Student: The target is a bacterial thiamin/hydroxymethyl pyrimidine-binding YkoF putative domain-containing protein.

Target sequence: MITTIDISMYPFNKEFKAPILGFIENIQKHKNIKVVPSSTSTIVQGQFVDVMQSIQETISQCHDEFEMAAYVLKIIPGYEALE

Starting minibinder sequence: SLSDEEYLEIIEELAEELKEALMKVKGFTEEEAEELVKWIVENLKVNVSLEQAVNDLEDIIAALESQ

Predicted structure:
Amino acid sequence: MITTIDISMYPFNKEFKAPILGFIENIQKHKNIKVVPSSTSTIVQGQFVDVMQSIQETISQCHDEFEMAAYVLKIIPGYEALE
Amino acid sequence: SLSDEEYLEIIEELAEELKEALMKVKGFTEEEAEELVKWIVENLKVNVSLEQAVNDLEDIIAALESQ
């Protein structure tokens, strides 16, 4: 089912804007989902399996590239916020 | 349940606690900690309810202090 996820990132980094921009850059590389970044969160939409896999890969990549961060996800399966 | 004003008071207390934890655990200056905490609190208030922001701040502080 098409799923919408709203993602907020709260880095434990004094240069906190860099990890946020890094997350946005990394998640935007996923071609099988729609990604709409904003100043306060990022909306992703796609098939449930695809959005969950893309988020997992992106969080793992950011954890390796940047310091620890908290992520808050609002997951709405069956909802199409974009289009 | 609590009023919005009561949640805002708790958020202010948790914001101060988070600032102190960032300075103690991560070695931030007071200015660096204040800038990050302001950003975190403002974004939580935009993205979630005040009650959820309290819970998220508590979780963030606990995660930070567990390092």

Tutor: All the structures and outcomes here are computed predictions, with no binding measurements behind them.

Student: What happens in the first trial, which swaps the binder's phenylalanine 28 to arginine?

Tutor: The predicted effect is strongly negative. Phe28 sits in a binder loop and rests against the target's Asn13 and Lys14. With arginine, the binder cannot be placed reliably, so there are no new contacts to interpret. A positive charge may be unwelcome beside that lysine. The starting design remains the baseline, the best design so far, on which each swap is made.

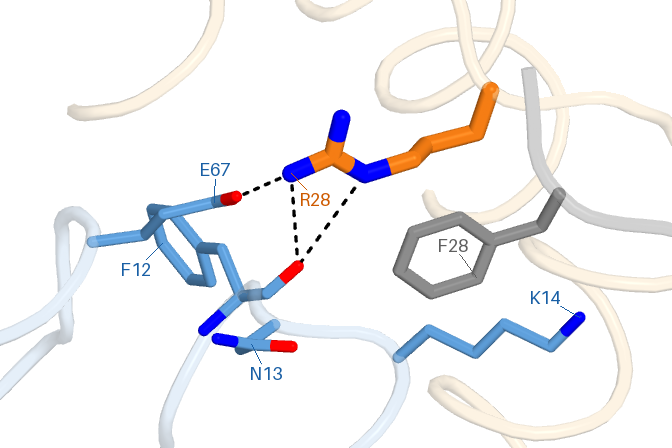
Phenylalanine 28 to arginine, with the old side chain in gray, the new one in orange, and target Phe12, Asn13, Lys14 and Glu67 in blue. Only one of the repeated predictions is pictured each time, with dashes for its possible hydrogen bonds; only those that persist from model to model count as bonds in the text.

Student: What about leucine 36 to phenylalanine, in the binder's second helix?

Tutor: That swap is computed to be unfavorable. Leu36 lies against the target's Phe16, whereas the variant has no trustworthy bound arrangement. Both side chains are hydrophobic, so the trouble may be the size and rigidity of the ring. Leucine stays.

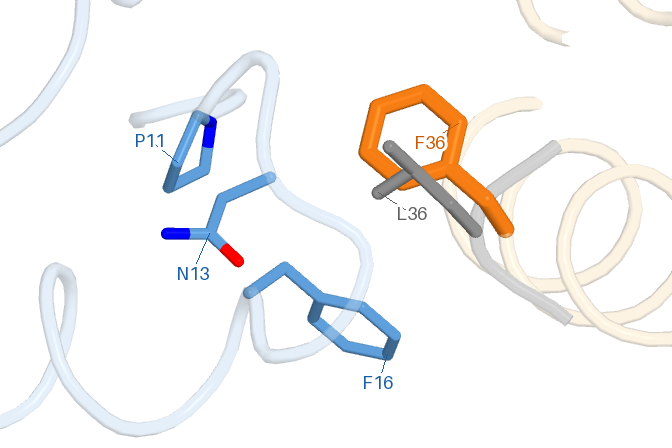
Leucine 36 to phenylalanine, near target Pro11, Asn13 and Phe16.

Student: And glutamate 32 to tyrosine, in the same helix?

Tutor: The modelled interface deteriorates sharply. Glu32 leans on the target's Lys14 and forms a salt bridge with it. The tyrosine variant's position on the target is uncertain, but a neutral ring cannot supply that charge pairing, and its bulk may add to the cost. The baseline keeps glutamate.

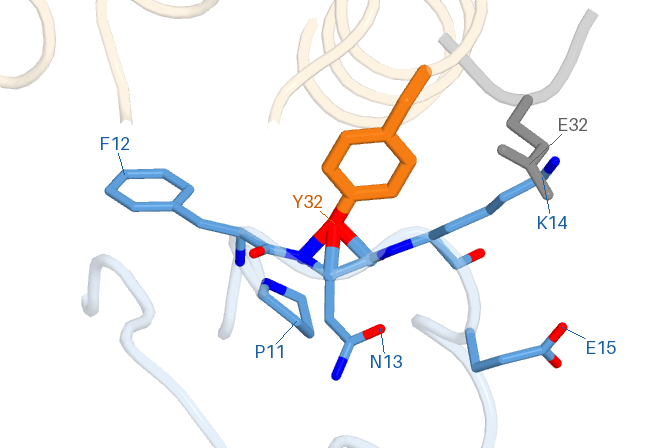
Glutamate 32 to tyrosine, with the target stretch from Pro11 to Glu15.

Student: Further along that helix, how does asparagine 43 to arginine fare?

Tutor: The predicted effect is positive. Asn43 only touches the target's Thr40. Arg43 keeps that contact, lies against target Tyr10, and hydrogen bonds to the backbone of target Met9, Ser39 and Thr40. Arginine is long and ends in a group rich in hydrogen bond donors, which probably suits the backbone carbonyls here. The binder's Asn47 loses its hydrogen bond to target Ser8, but Arg43 enters the baseline.

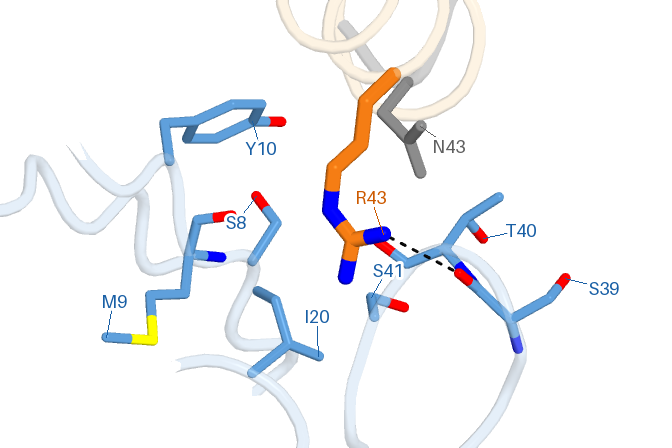
Asparagine 43 to arginine, among target residues including Met9, Tyr10, Ser39 and Thr40.

Student: What does isoleucine 60 to methionine do in the binder's third helix?

Tutor: The modelled interface improves. Ile60 contacts the target's Phe12 and Ala70, and Met60 reaches target Tyr10 as well. A flexible, unbranched side chain plausibly fits these aromatic rings more closely. Elsewhere, binder Asn47 gains a hydrogen bond to target Thr40, while binder Trp39 loses touch with target Tyr10. Met60 is carried forward.

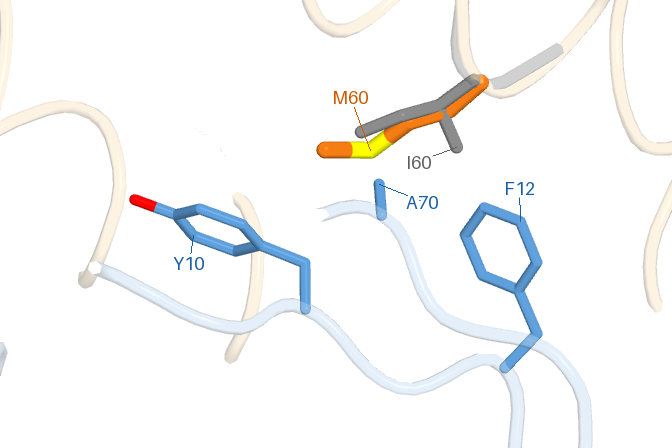
Isoleucine 60 to methionine, beside target Tyr10, Phe12 and Ala70.

Student: How about glutamate 9 to alanine, in the binder's first helix?

Tutor: The predicted effect is essentially neutral. Neither side chain makes a lasting contact with the target, which may be why removing the charge matters so little. The baseline retains Glu9.

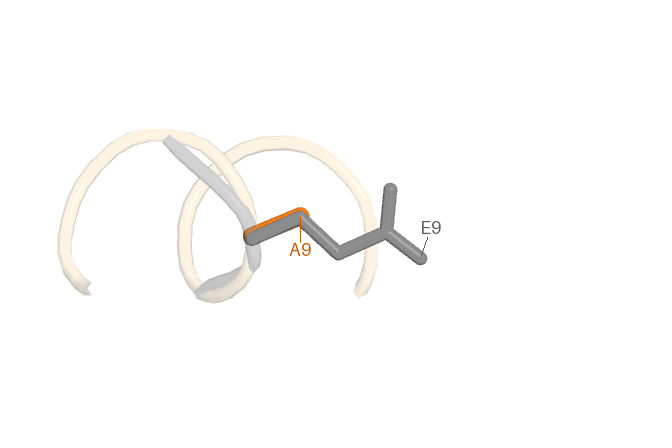
Glutamate 9 to alanine, with no target residue close enough to draw.

Student: The next trial combines lysine 38 to glutamate, valine 46 to isoleucine and leucine 50 to phenylalanine. What comes of it?

Tutor: The combination is computed to be unfavorable. Binder positions 38, in the second helix, and 50, in the third, have no consistent target contact before or after. Ile46, in the second helix, meets target Thr40 as valine does. Binder Arg43, however, loses its contact with target Tyr10 and its hydrogen bond to the backbone of target Met9. That may outweigh the return of binder Trp39 to target Tyr10 and of the bond from binder Asn47 to target Ser8. This trial cannot single out one swap, and none is kept.

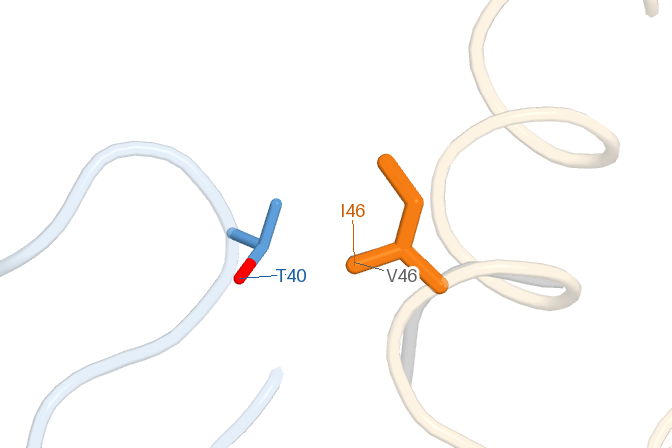
Valine 46 to isoleucine, next to target Thr40.

Student: What is the result of leucine 36 to valine?

Tutor: The modelled interface deteriorates. In the current baseline, Leu36 touches both Phe12 and Phe16 of the target. Valine keeps Phe16 but trades Phe12 for target Lys14, while binder Trp39 regains target Tyr10. Valine may be too short to span the two rings, and phenylalanine too bulky for the space. Leucine is retained.

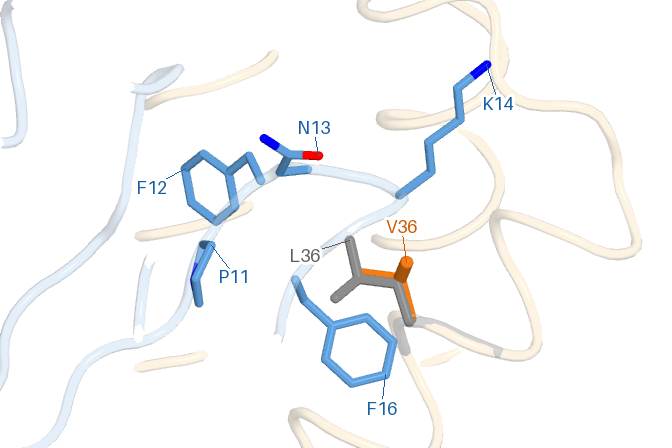
Leucine 36 to valine, with target residues including Phe12, Lys14 and Phe16.

Student: And leucine 50 to phenylalanine on its own?

Tutor: The modelled interface is about unchanged, and Leu50 stays. Neither residue engages the target steadily. This suggests that the earlier combination suffers from the swap at binder position 38 or 46, or from the swaps acting together.

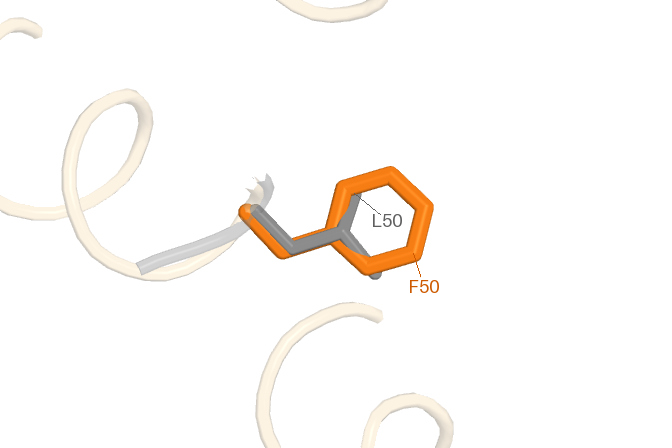
Leucine 50 to phenylalanine, with no target residue within drawing range.

Student: What follows from isoleucine 40 to tyrosine, in the second helix?

Tutor: It is computed to be highly unfavorable. Ile40 rests on target Tyr10. The tyrosine keeps that contact, adds target Phe12, and hydrogen bonds to the backbone of target Pro11. Yet binder Leu36 loses target Phe12, and binder Asn47 loses both packing and a hydrogen bond with target Thr40. The large ring may win its contacts by displacing its neighbors, so a swap has to be judged across the whole interface. Ile40 remains.

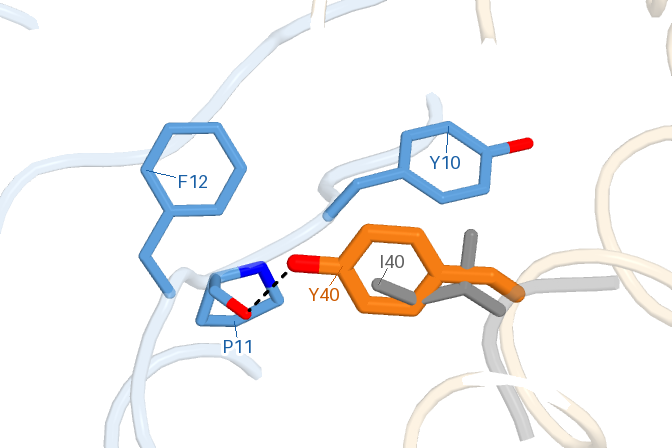
Isoleucine 40 to tyrosine, alongside target Tyr10, Pro11 and Phe12.

Student: Back in the binder's loop, what about phenylalanine 28 to alanine?

Tutor: The predicted effect is negative. Alanine still touches target Lys14 but no longer reaches Asn13. Further away, binder Arg43 loses its bond to the backbone of target Met9, and binder Asn47 loses packing and a hydrogen bond with target Thr40, although binder Trp39 recovers target Tyr10. A methyl group may be too small to keep the binder seated the same way. The swap is dropped.

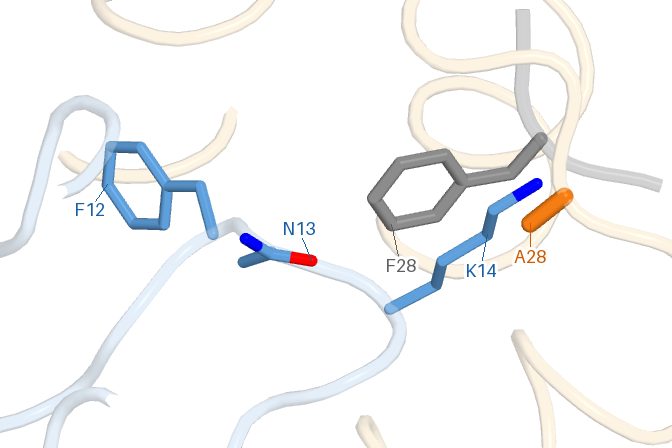
Phenylalanine 28 to alanine, near target Phe12, Asn13 and Lys14.

Student: How do tryptophan 39 to phenylalanine, arginine 43 to histidine and valine 46 to alanine fare together?

Tutor: The modelled interface deteriorates. Each swap shrinks a side chain on the second helix. Phe39 keeps the target's Phe16 and Ile20 but gives up Pro11. His43 still touches target Tyr10 and Thr40 and bonds to the backbone of Ser39, but lacks arginine's bonds to the Met9 and Thr40 backbone. Ala46 stays against target Thr40, and binder Asn47 regains its bond to target Ser8. Reduced reach is a reasonable explanation, though the blame cannot be divided among the swaps. The baseline stands.

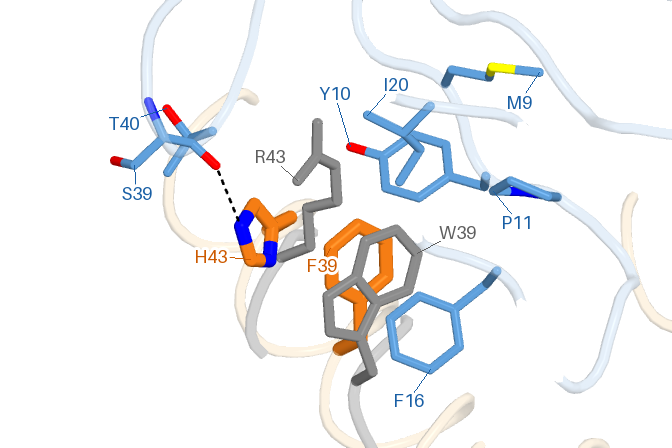
Arginine 43 to histidine and tryptophan 39 to phenylalanine, with target Met9, Tyr10, Pro11, Phe16, Ile20, Ser39 and Thr40.

Student: What does phenylalanine 28 to leucine give?

Tutor: It is computed to be roughly neutral. Leucine holds target Lys14 and loses Asn13, while Leu22, in the binder's first helix, picks up target Phe12. Since alanine also loses target Asn13 and fares worse, hydrophobic bulk seems more important here than that contact or an aromatic ring. The baseline is left as it is.

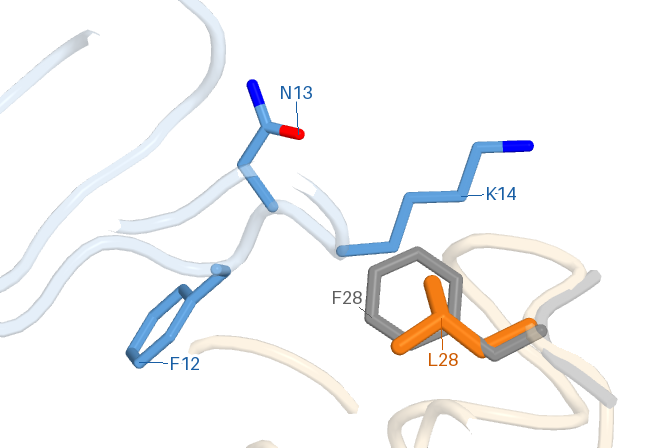
Phenylalanine 28 to leucine, beside target Phe12, Asn13 and Lys14.

Student: And aspartate 56 to threonine, in the third helix?

Tutor: The swap is computed to be favorable. Both residues only graze the target's Val72, so the direct contact does not explain the result. Binder Asn47 gains a backbone hydrogen bond with target Lys74, while giving up packing and a hydrogen bond with target Thr40. That rearrangement may help, as may removing a charge near a hydrophobic valine. Thr56 joins the baseline.

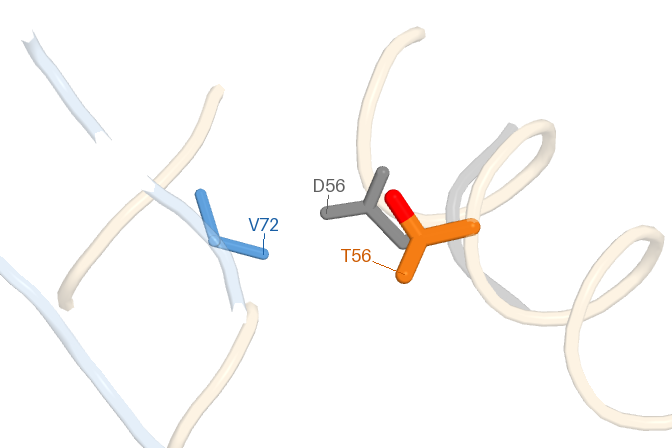
Aspartate 56 to threonine, near target Val72.

Student: What happens with tyrosine 7 to asparagine, phenylalanine 28 to leucine and aspartate 59 to leucine in one trial?

Tutor: The modelled interface improves. Binder positions 7, in the first helix, and 59, in the third, make no persistent target contact in either form. Leu28 again keeps target Lys14 without Asn13, and now the binder's Leu22 and Lys26 both settle against target Phe12. Leu28 alone is neutral on an earlier baseline, so the gain may involve the other swaps or their combination, but none can be credited individually. All three are carried forward.

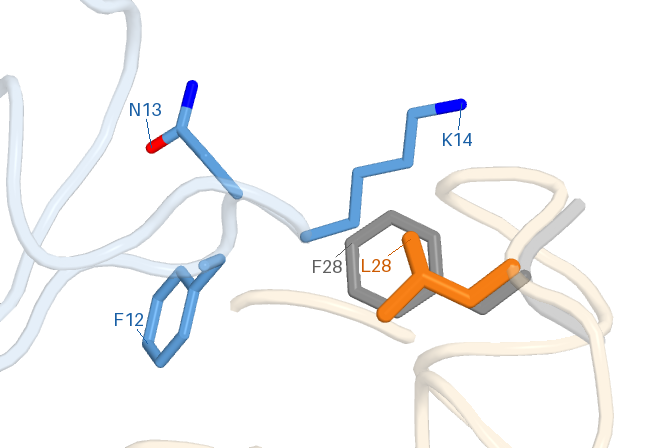
Phenylalanine 28 to leucine within the combined trial, with target Phe12, Asn13 and Lys14.

Student: How does leucine 64 to histidine turn out, in the third helix?

Tutor: The predicted effect is negative. Leu64 sits against target Phe12, and histidine keeps that contact while adding target Met68. However, binder Lys26 comes away from Phe12, and binder Gln67 from Met68. A polar ring is probably a poorer partner than leucine for these nonpolar target side chains. Leu64 stays.

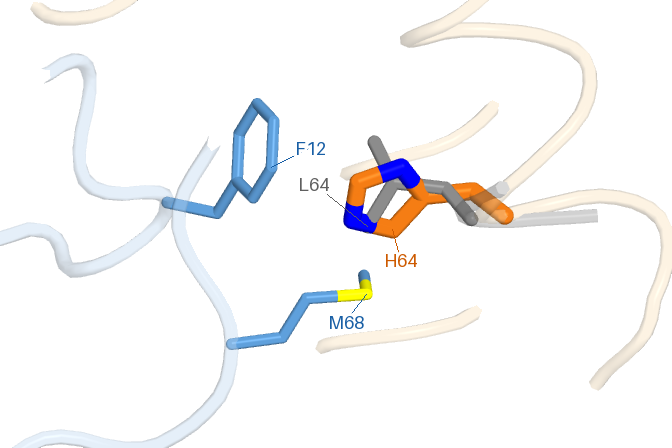
Leucine 64 to histidine, next to target Phe12 and Met68.

Student: What about glutamate 32 to alanine?

Tutor: That is computed to be unfavorable. Alanine still touches target Lys14, but the salt bridge is gone. Binder Lys26 also loses target Phe12, and binder Glu35 loses target Phe16. With both a small and a large neutral replacement faring worse, the negative charge appears to be what matters. Glu32 is kept.

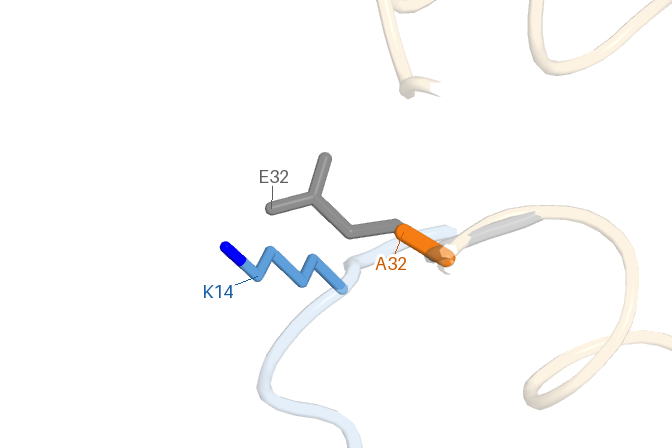
Glutamate 32 to alanine, beside target Lys14.

Student: Which design is best overall?

Tutor: It carries tyrosine 7 to asparagine, phenylalanine 28 to leucine, asparagine 43 to arginine, aspartate 56 to threonine, aspartate 59 to leucine and isoleucine 60 to methionine. Its modelled interface improves greatly on the start and is predicted with confidence.

Final sequence: SLSDEENLEIIEELAEELKEALMKVKGLTEEEAEELVKWIVERLKVNVSLEQAVNTLELMIAALESQ

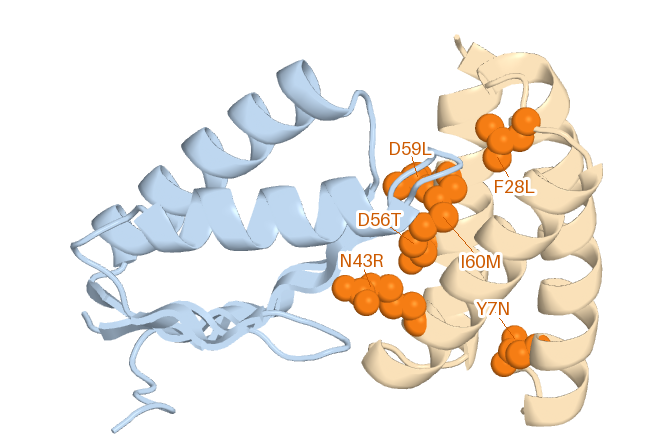
The whole final complex, with the target in pale blue, the binder in pale orange, and side chains that differ from the start as orange spheres.

Student: So what does this target want from a binder?

Tutor: The predictions favor well-fitted hydrophobic side chains around the target's Tyr10, Phe12 and Phe16. The binder's Leu22, Leu36, Ile40, Met60 and Leu64 gather around Phe12, with the flexible Met60 also joining binder Leu44 at Tyr10. Binder Trp39 covers target Pro11, Phe16 and Ile20, and binder position 28 suits a sizable hydrophobic residue, either leucine or phenylalanine.

Among polar residues, they favor arginine at binder position 43 to reach the target backbone, and glutamate at 32 to pair with target Lys14. Binder Asn47 hydrogen bonds with target Tyr10, Thr40 and Lys74, and binder Lys26 pairs with target Glu67, though no trial swaps either one. Threonine is preferred to aspartate at binder position 56, for less clear reasons.

The predictions disfavor giving the binder phenylalanine or valine at 36, tyrosine at 40, arginine or alanine at 28, histidine at 64, or the neutral tyrosine or alanine at 32. Added contacts alone do not ensure a better modelled interface, especially when neighboring residues lose theirs.